The starting design was an antibody Fv modelled against a DUF3126 family protein from Brevundimonas, with its heavy-chain loops making most of the contact.

Target sequence: MRGASFPEPPMSLGSAANVQTMRPPVKDTDLKRIEAHLKRTFNTGGIIVKARPKQNDSAEVYVGDEFIGIVFEDEDEEGSFMFEMAILAEDLPA

Starting design: VH: QVQLVQSGAEVKKPGSSVKVSCKASGYAFRFHAMEWVRQAPGQGLEWMGIIDPFFGPSDYNQRFKGRVTITADESTSTAYMELSSLRSEDTAVYYCARFGSHPGELEYLWGQGTLVTVSS VL: DIVMTQTPLSLSVTPGQPASISCRSSQSLLDDDGNSLLHWYLQKPGQSPQLLIYEASNRESGVPDRFSGSGSGTDFTLKISRVEAEDVGVYYCMQDLELPDTFGQGTKLEIK

The predicted pose of the binder on its target:
């Protein structure tokens, strides 16, 4: 795995801080490819995938101005990605 | 509504530990990093550390030399900061904060602060 | 660690007059996209800090247009075109380009 995910896990700070789980960074080149795929899959040009300033092991997914979830590399299949969206109860229609 | 509600003020003796909680509501807790900042009386703001609630890794200001531990519990949408081996200079207001998820559209959200007083 | 240096540390201003606060960083705050990751906060008495300006020059929603930020790289300025009584408090610059996030020492603004 690769570039330190943010944040690095705590270790005894009398010694080197260590990352307990090293997740690969989502590369800038992957962001464009993931975005293109999501636009095609959901049939909309309104999807944006943006890098995260402090959490480089995931990227943010937006529809217009609205944050809808994150994408990150699939732990079980190298080079594949998961998209995870939260749907809050307060956002559900009546 | 989006808010961060912290646990109440504490008075501690030198050498003990304190654990401050920060309960989040109104947003998807696990998708957003939580940061901790403190402010000693009459002093400025000092960053303590950050946690990713979903993946679990934390990162800390080296000035605390392993005395700080930041954790998160997704099931209760609560972050925790524990500071051990307390000294009188650790007397401060401790804030949790969710800083924005990306530049340009940041909505910074601060807890109300928790006063920790360390006195002998 | 990136050191943030604010000047002045205290400022006393007649209502309606302008105010200016400087912040300098020990290294460039430019990210790969050319944005300066420098933010300005106001902490009013008895309150948590609130964001005024993000990325050097962008006003946060709800912040009056008498507040403006400028600068790039290492040298930044917050200006208040016309100080009002509600503007009293301590102003901080903050960088989040590199961990740890670091703050300036603060500038206390008072009305005289």
């Amino acid at each position: 795995m690769r570039g330190a995910s943010f944040p690095e896990p705590p270790m005894s700070l009398g010694s080197a801080a260590n990352v307990q789980t090293m997740r690969p960074p989502v590369k800038d080149t992957d962001l464009k490819r993931i975005e293109a795929h999501l636009k095609r899959t959901f049939n909309t040009g309104g999807i944006i995938v943006k890098a995260r300033p402090k959490q480089n092991d995931s990227a943010e997914v937006y529809v217009g101005d609205e944050f809808i979830g994150i994408v990150f590399e699939d732990e079980d299949e190298e080079g594949s990605f998961m998209f995870e969206m939260a749907i809050l109860a307060e956002d559900l229609p009546a | 509504q989006v808010q961060l509600v912290q646990s109440g003020a504490e008075v501690k003796k030198p050498g003990s530990s304190v654990k401050v909680s920060c309960k989040a509501s109104g947003y998807a807790f696990r998708f957003h990093a939580m940061e901790w900042v403190r402010q000693a009386p009459g002093q400025g703001l000092e960053w303590m550390g950050i946690i990713d609630p979903f993946f679990g890794p934390s990162d800390y200001n080296q000035r605390f030399k392993g005395r700080v531990t930041i954790t998160a519990d997704e099931s209760t949408s609560t972050a925790y900061m524990e500071l051990s081996s307390l000294r009188s200079e650790d007397t401060a207001v401790y804030y949790c904060a969710r800083f924005g998820s990306h530049p340009g559209e940041l909505e910074y959200l601060w807890g109300q602060g928790t006063l920790v007083t360390v006195s002998s | 660690d990136i050191v943030m240096t604010q000047t002045p540390l205290s400022l006393s201003v007649t209502p309606g007059q302008p105010a200016s606060i400087s912040c300098r960083s020990s290294q460039s705050l430019l990210d790969d996209d050319g944005n300066s990751l420098l933010h300005w906060y106001l902490q009013k008495p008895g309150q948590s800090p609130q964001l005024l300006i993000y990325e050097a020059s962008n006003r946060e929603s709800g912040v009056p247009d008498r507040f403006s930020g400028s600068g790039s790289g290492t040298d930044f300025t917050l200006k208040i075109s016309r100080v009002e009584a509600e503007d009293v408090g301590v102003y901080y610059c903050m960088q989040d380009l590199e961990l740890p996030d670091t703050f300036g020492q603060g500038t206390k603004l008072e009305i005289k």

Numbering is sequential along each chain. Heavy-chain F31 lay across a largely hydrophobic strand surface that included target F67, I70, M85 and A86, while heavy-chain F54 and F55 covered target F72. Heavy-chain R30 paired with target E84, and target K54 formed salt bridges with heavy-chain E35 and light-chain D96 and D101.

All structures and binding effects here were predicted by computer, not measured. Each candidate was built on and compared with the reference, the best design up to that point.

## Candidate 1

With heavy-chain H32I + heavy-chain S58L + light-chain D96Q, predicted affinity went down. The histidine had rested on target F67, the serine's backbone had hydrogen-bonded to target E8, and the aspartate had paired with target K54. Glutamine cannot keep that salt bridge, but the variant had no reliable pose, and no single change could be blamed.

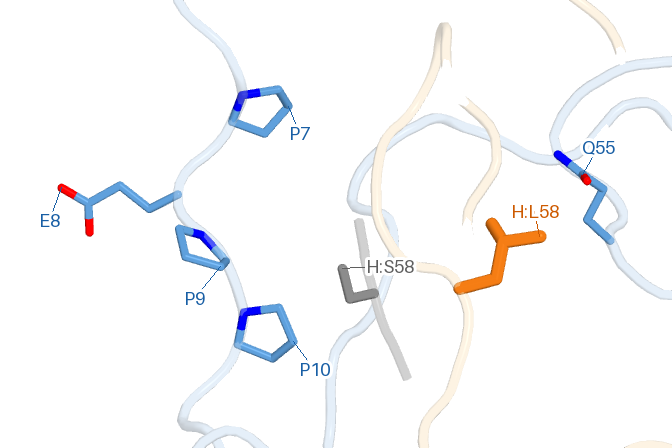
Heavy-chain S58L, with the old side chain in gray, the new one in orange and target residues, including P7, E8 and Q55, in blue. Here and below, any dashes link polar atoms that lie close in one sampled model; some don't hold up in repeat predictions, and the text doesn't count them.

## Candidate 2

The model reported impaired binding for heavy-chain F31R + I51L + P57G, and could not place the variant with confidence. Heavy-chain I51 had made no steady contact, and heavy-chain P57 had leaned on target P7. Putting a charged arginine where heavy-chain F31 had covered hydrophobic surface was a plausible cause, though it was never tested alone.

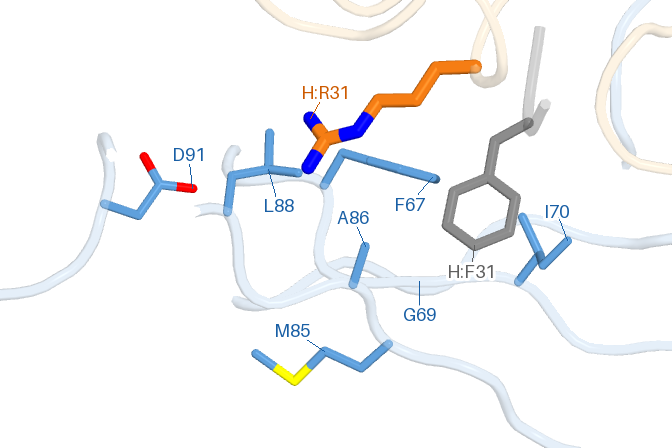
Heavy-chain F31R with target F67, I70, M85 and A86.

## Candidate 3

When heavy-chain R30K was made, predicted binding stayed about the same. Lysine kept the salt bridge to target E84, suggesting that either positive side chain would serve. The pose shifted, bringing light-chain L99 against target K54 while light-chain D96 lost its salt bridge there. The change was not kept.

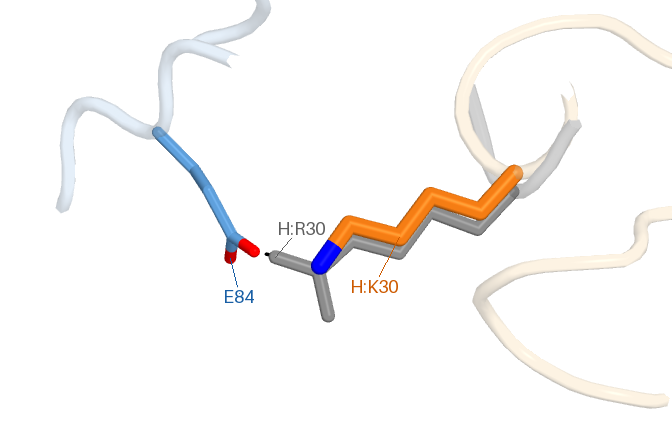
Heavy-chain R30K with target E84.

## Candidate 4

Heavy-chain Y27K + I50V + S101D was predicted to give a worse binder, and its pose was uncertain. Heavy-chain Y27 and I50 had only grazed the target, whereas heavy-chain S101 had hydrogen-bonded to target E60 and Y62. An aspartate beside that glutamate may have been repelled, although the other changes could also have contributed.

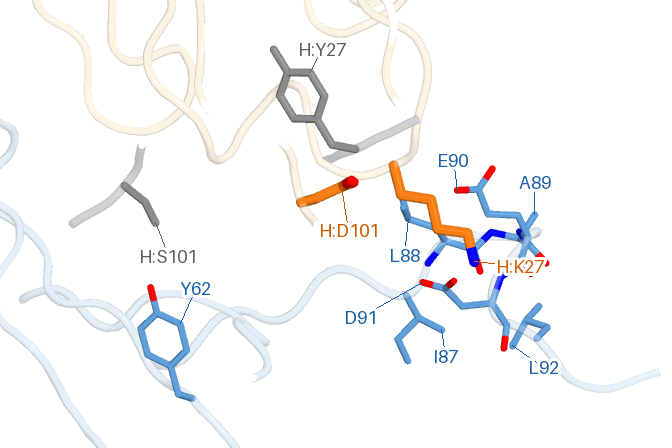
Heavy-chain S101D and Y27K, laid onto the earlier pose, with target Y62, L88 and E90.

## Candidate 5

With heavy-chain Y27H alone, the antibody was expected to bind less well. The tyrosine had merely brushed target L88, and no dependable pose emerged for the variant, so contacts did not explain the loss. The starting design remained the reference.

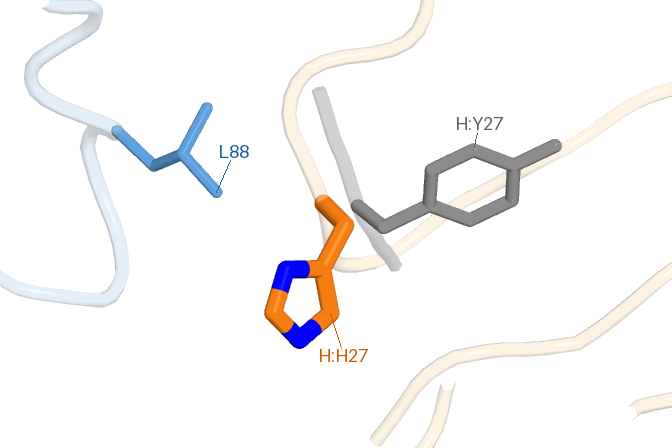
Heavy-chain Y27H with target L88.

## Candidate 6

In predicted binding, heavy-chain P57G + heavy-chain H102G + light-chain L99F was far superior to the reference. The pose shifted. Light-chain F99 packed against target A17, N18 and K54, where leucine had made no lasting contact. Heavy-chain position 57 left target P7 to sit lightly against target V19, Q20 and T21. Heavy-chain A33 gained packing and a backbone hydrogen bond with target Q55, and heavy-chain I50 met target V19.

In exchange, heavy-chain position 102 gave up target K50 and Y62, and heavy-chain S101 lost its bond to target E60. The glycines may have let the loops settle while the aromatic ring added surface, but their shares were not separated. All three changes were carried forward.

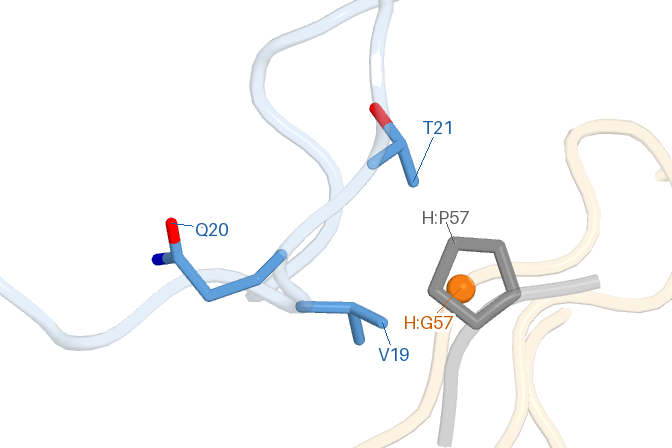
Heavy-chain P57G with target V19, Q20 and T21, the old binder laid onto the new pose.

## Candidate 7

For heavy-chain A33N, predicted affinity fell. Alanine had packed against target Q55 and bonded to it through the backbone. Asparagine hydrogen-bonded to target R52 and Q55, but the packing disappeared, as did the contact between heavy-chain F55 and target T21. A close fit apparently mattered more than added polar bonds, and alanine stayed.

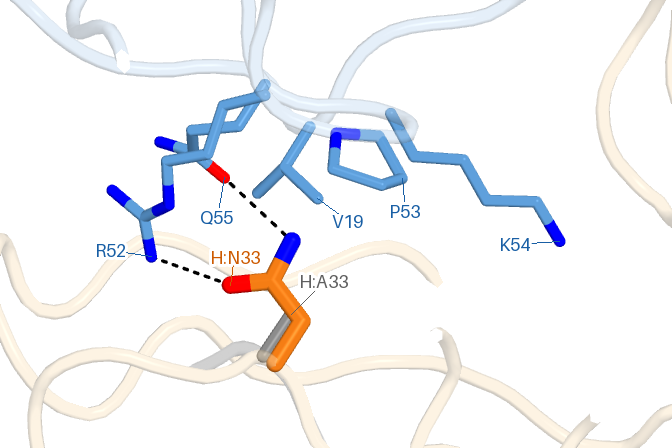
Heavy-chain A33N with target R52, K54 and Q55.

## Candidate 8

For heavy-chain D59L + light-chain L37V + light-chain D96S, the model indicated severely impaired binding. Heavy-chain position 59 lost its hold on target Q20, the shorter light-chain V37 no longer reached target A16, and light-chain position 96 traded packing on target K54 for a backbone hydrogen bond. The pose moved, and heavy-chain A33 let go of target Q55. The damage seemed spread across the interface, and none of these changes was kept.

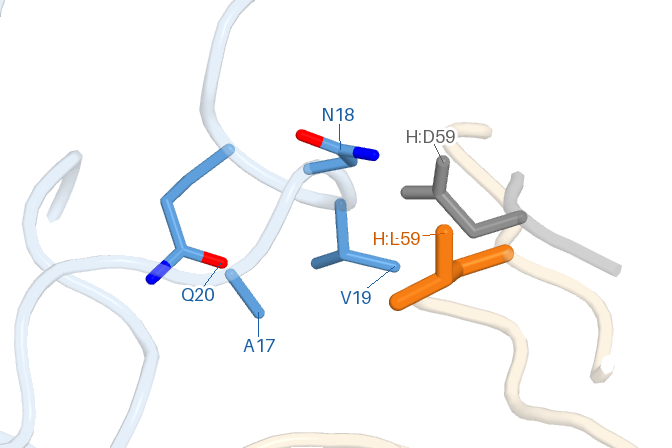
Heavy-chain D59L with target A17, N18, V19 and Q20.

## Candidate 9

Making heavy-chain F54Y + light-chain S28G + light-chain L30I left modelled binding roughly where it was. The tyrosine still covered target I70 and F72 and now hydrogen-bonded to target E84. Light-chain G28 lost a faint contact with target S12. Light-chain I30 only skimmed target L13 and G14, where leucine had provided packing and a backbone bond. Gains and losses may have cancelled, and the reference stood.

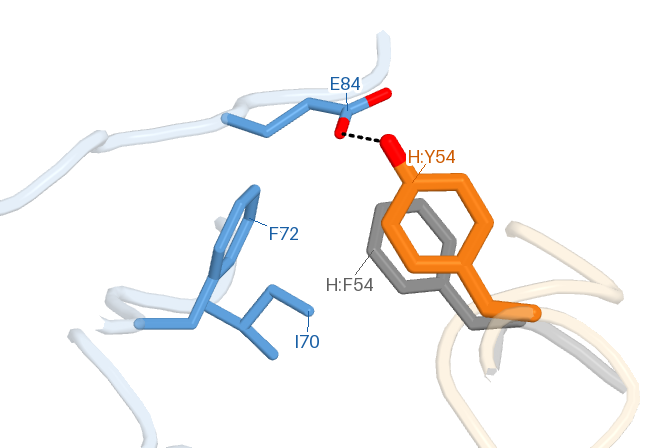
Heavy-chain F54Y with target I70, F72 and E84.

## Candidate 10

Heavy-chain D59N was computed to be a poorer binder and was dropped. Asparagine preserved the hydrogen bond to the backbone of target Q20 but no longer packed against that residue. Because the two side chains are similar in size, the result suggested that aspartate's charge or exact fit mattered.

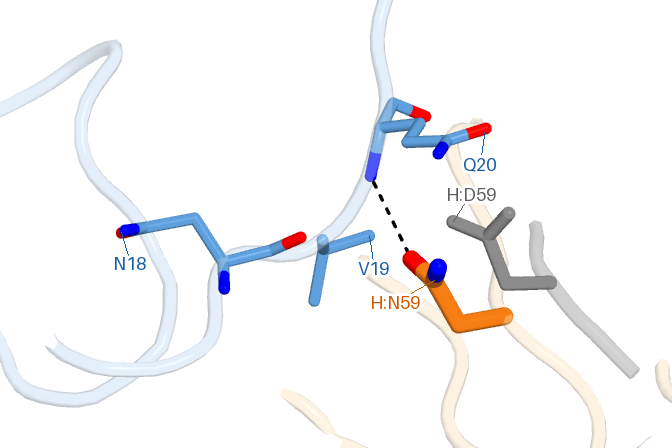
Heavy-chain D59N with target N18, V19 and Q20.

## Candidate 11

With heavy-chain R30K + heavy-chain F99Y + light-chain D32S, the antibody was expected to bind better, and it became the reference. Lysine retained the salt bridge to target E84, and tyrosine rested on target P53 as phenylalanine had. Light-chain S32 lost the contacts that aspartate had made with target G14 and S15. These contacts offered no clear reason for the gain.

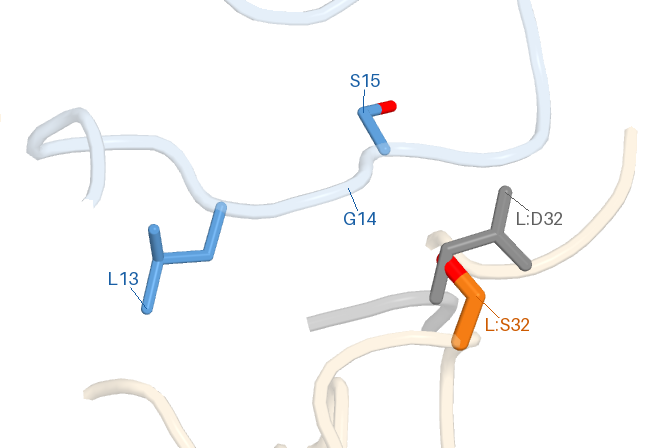
Light-chain D32S with target L13, G14 and S15.

## Candidate 12

The reversal heavy-chain Y99F was inferior to the reference in predicted binding. The ring left target P53 and only grazed target K54. Elsewhere, heavy-chain G102 gained a backbone bond to target Y62 and light-chain D96 regained its salt bridge to target K54, without making up the difference. This isolated change supported keeping tyrosine, whose hydroxyl may have helped position the ring.

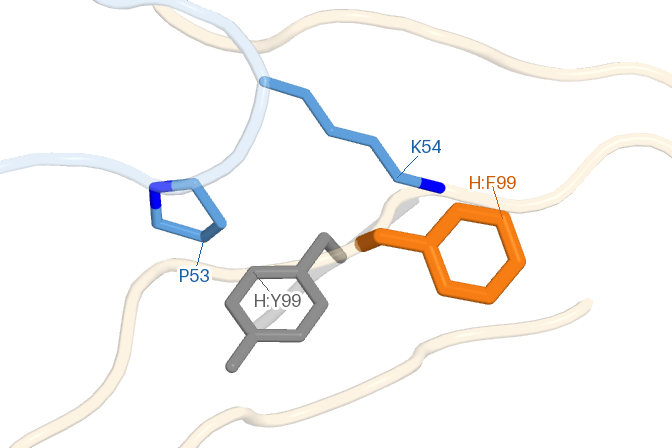
Heavy-chain Y99F with target P53 and K54.

## Candidate 13

With heavy-chain G57P + heavy-chain S58K + light-chain F99L, predicted affinity dropped sharply. Light-chain position 99 lost its packing on target A17, N18 and K54, the proline made only glancing contacts, and the lysine found no steady partner. As the pose shifted, heavy-chain I50 and D52 came away from target V19 and T21, respectively. Two of these changes undid part of candidate 6, suggesting that one or both positions mattered, though the lysine clouded the comparison. The reference was retained.

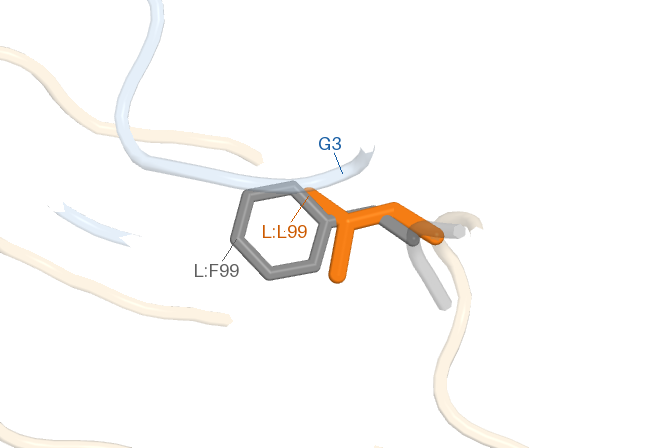
Light-chain F99L with target G3, the old binder laid onto the new pose.

## Candidate 14

For heavy-chain S101T, the model reported improved binding. By this stage the serine had no stable contact with the target. Threonine packed against target F67, and neighbouring heavy-chain G102 gained a backbone hydrogen bond to target Y62. The extra methyl group probably suited the aromatic surface, and the branched side chain may also have steadied the loop. The change was carried forward.

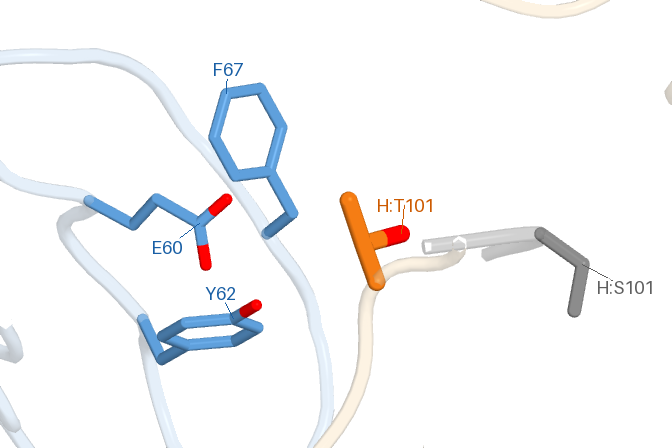
Heavy-chain S101T with target E60, Y62 and F67, the old binder laid onto the new pose.

## Candidate 15

When heavy-chain S58T + Y99F + P103I was made, predicted binding went down. The threonine, like the serine before it, only brushed target V19 and Q20. The phenylalanine again lost target P53, the isoleucine lost proline's packing on target D65, and heavy-chain T101 slipped off target F67. Heavy-chain Y99F had already been unfavorable alone, so any added cost of removing the rigid proline was uncertain. The reference stood.

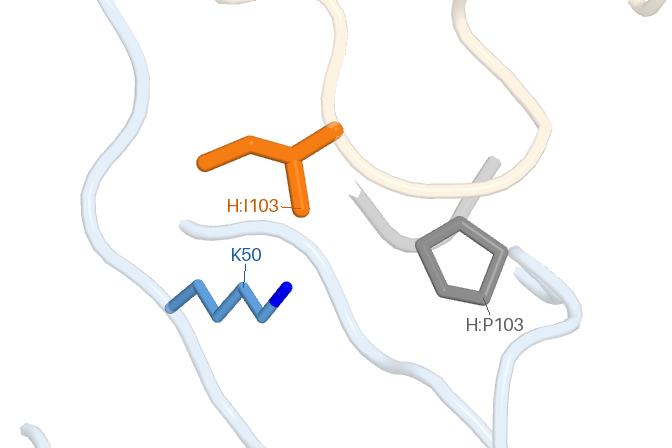
Heavy-chain P103I with target K50, the old binder laid onto the new pose.

## Candidate 16

Heavy-chain A28T + heavy-chain G57Y + light-chain L37Y was predicted to give a far worse binder, with no trustworthy pose. The alanine had lightly touched target A86 and L88, the glycine had lain beside target V19 to T21, and the leucine had rested on target A16. Either bulky tyrosine could have crowded that target loop, but the cause was not isolated.

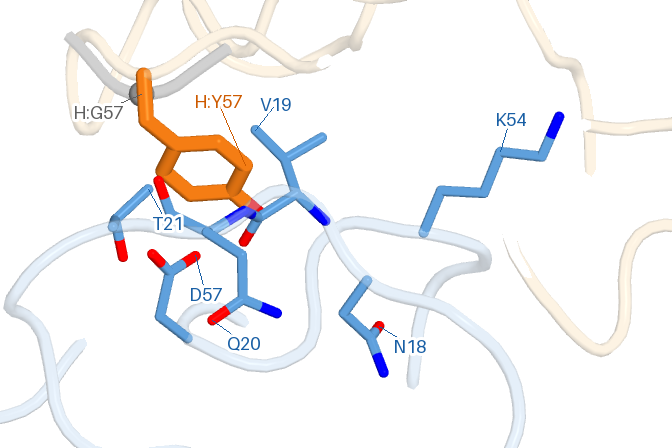
Heavy-chain G57Y, laid onto the earlier pose, with target V19, Q20 and T21.

## What the predictions favored

The best design was candidate 14, which carried heavy-chain R30K + P57G + F99Y + S101T + H102G and light-chain D32S + L99F. Its predicted binding was far better than that of the starting design, and its interface was modelled with moderate confidence.

Final design: VH: QVQLVQSGAEVKKPGSSVKVSCKASGYAFKFHAMEWVRQAPGQGLEWMGIIDPFFGGSDYNQRFKGRVTITADESTSTAYMELSSLRSEDTAVYYCARYGTGPGELEYLWGQGTLVTVSS VL: DIVMTQTPLSLSVTPGQPASISCRSSQSLLDSDGNSLLHWYLQKPGQSPQLLIYEASNRESGVPDRFSGSGSGTDFTLKISRVEAEDVGVYYCMQDLEFPDTFGQGTKLEIK

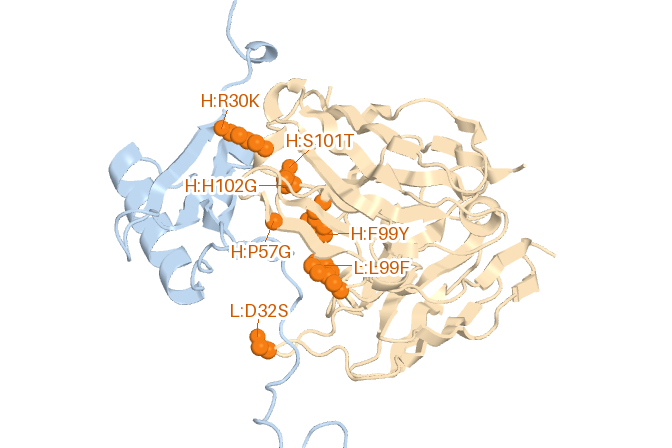
The whole final complex, with the target in pale blue, the binder in pale orange and side chains that differ from the start as orange spheres.

The favored designs covered the target's hydrophobic strands with aromatic rings at heavy-chain positions 31, 54 and 55, joined by heavy-chain T101 on target F67. Either lysine or arginine at heavy-chain position 30 paired with target E84. Target K54 was held by acidic partners, heavy-chain E35 and light-chain D101, with a hydrogen bond from heavy-chain Y108, while heavy-chain Y99 rested on neighbouring target P53.

Along the target loop from A16 to T21, the predictions favored an aromatic light-chain F99, a hydrophobic light-chain L37 and a minimal heavy-chain G57, although these preferences came from combined changes. Single changes gave firmer support to heavy-chain Y27, A33, D59, Y99 and T101.

The predictions argued against enlarging heavy-chain A33 to asparagine, neutralizing heavy-chain D59 or removing the hydroxyl of heavy-chain Y99. More tentatively, they disfavored a positive charge at heavy-chain position 31, a negative charge at heavy-chain position 101, and proline or a bulky ring at heavy-chain position 57. An added hydrogen bond or salt bridge was no guarantee of better predicted binding when packing was lost along the way.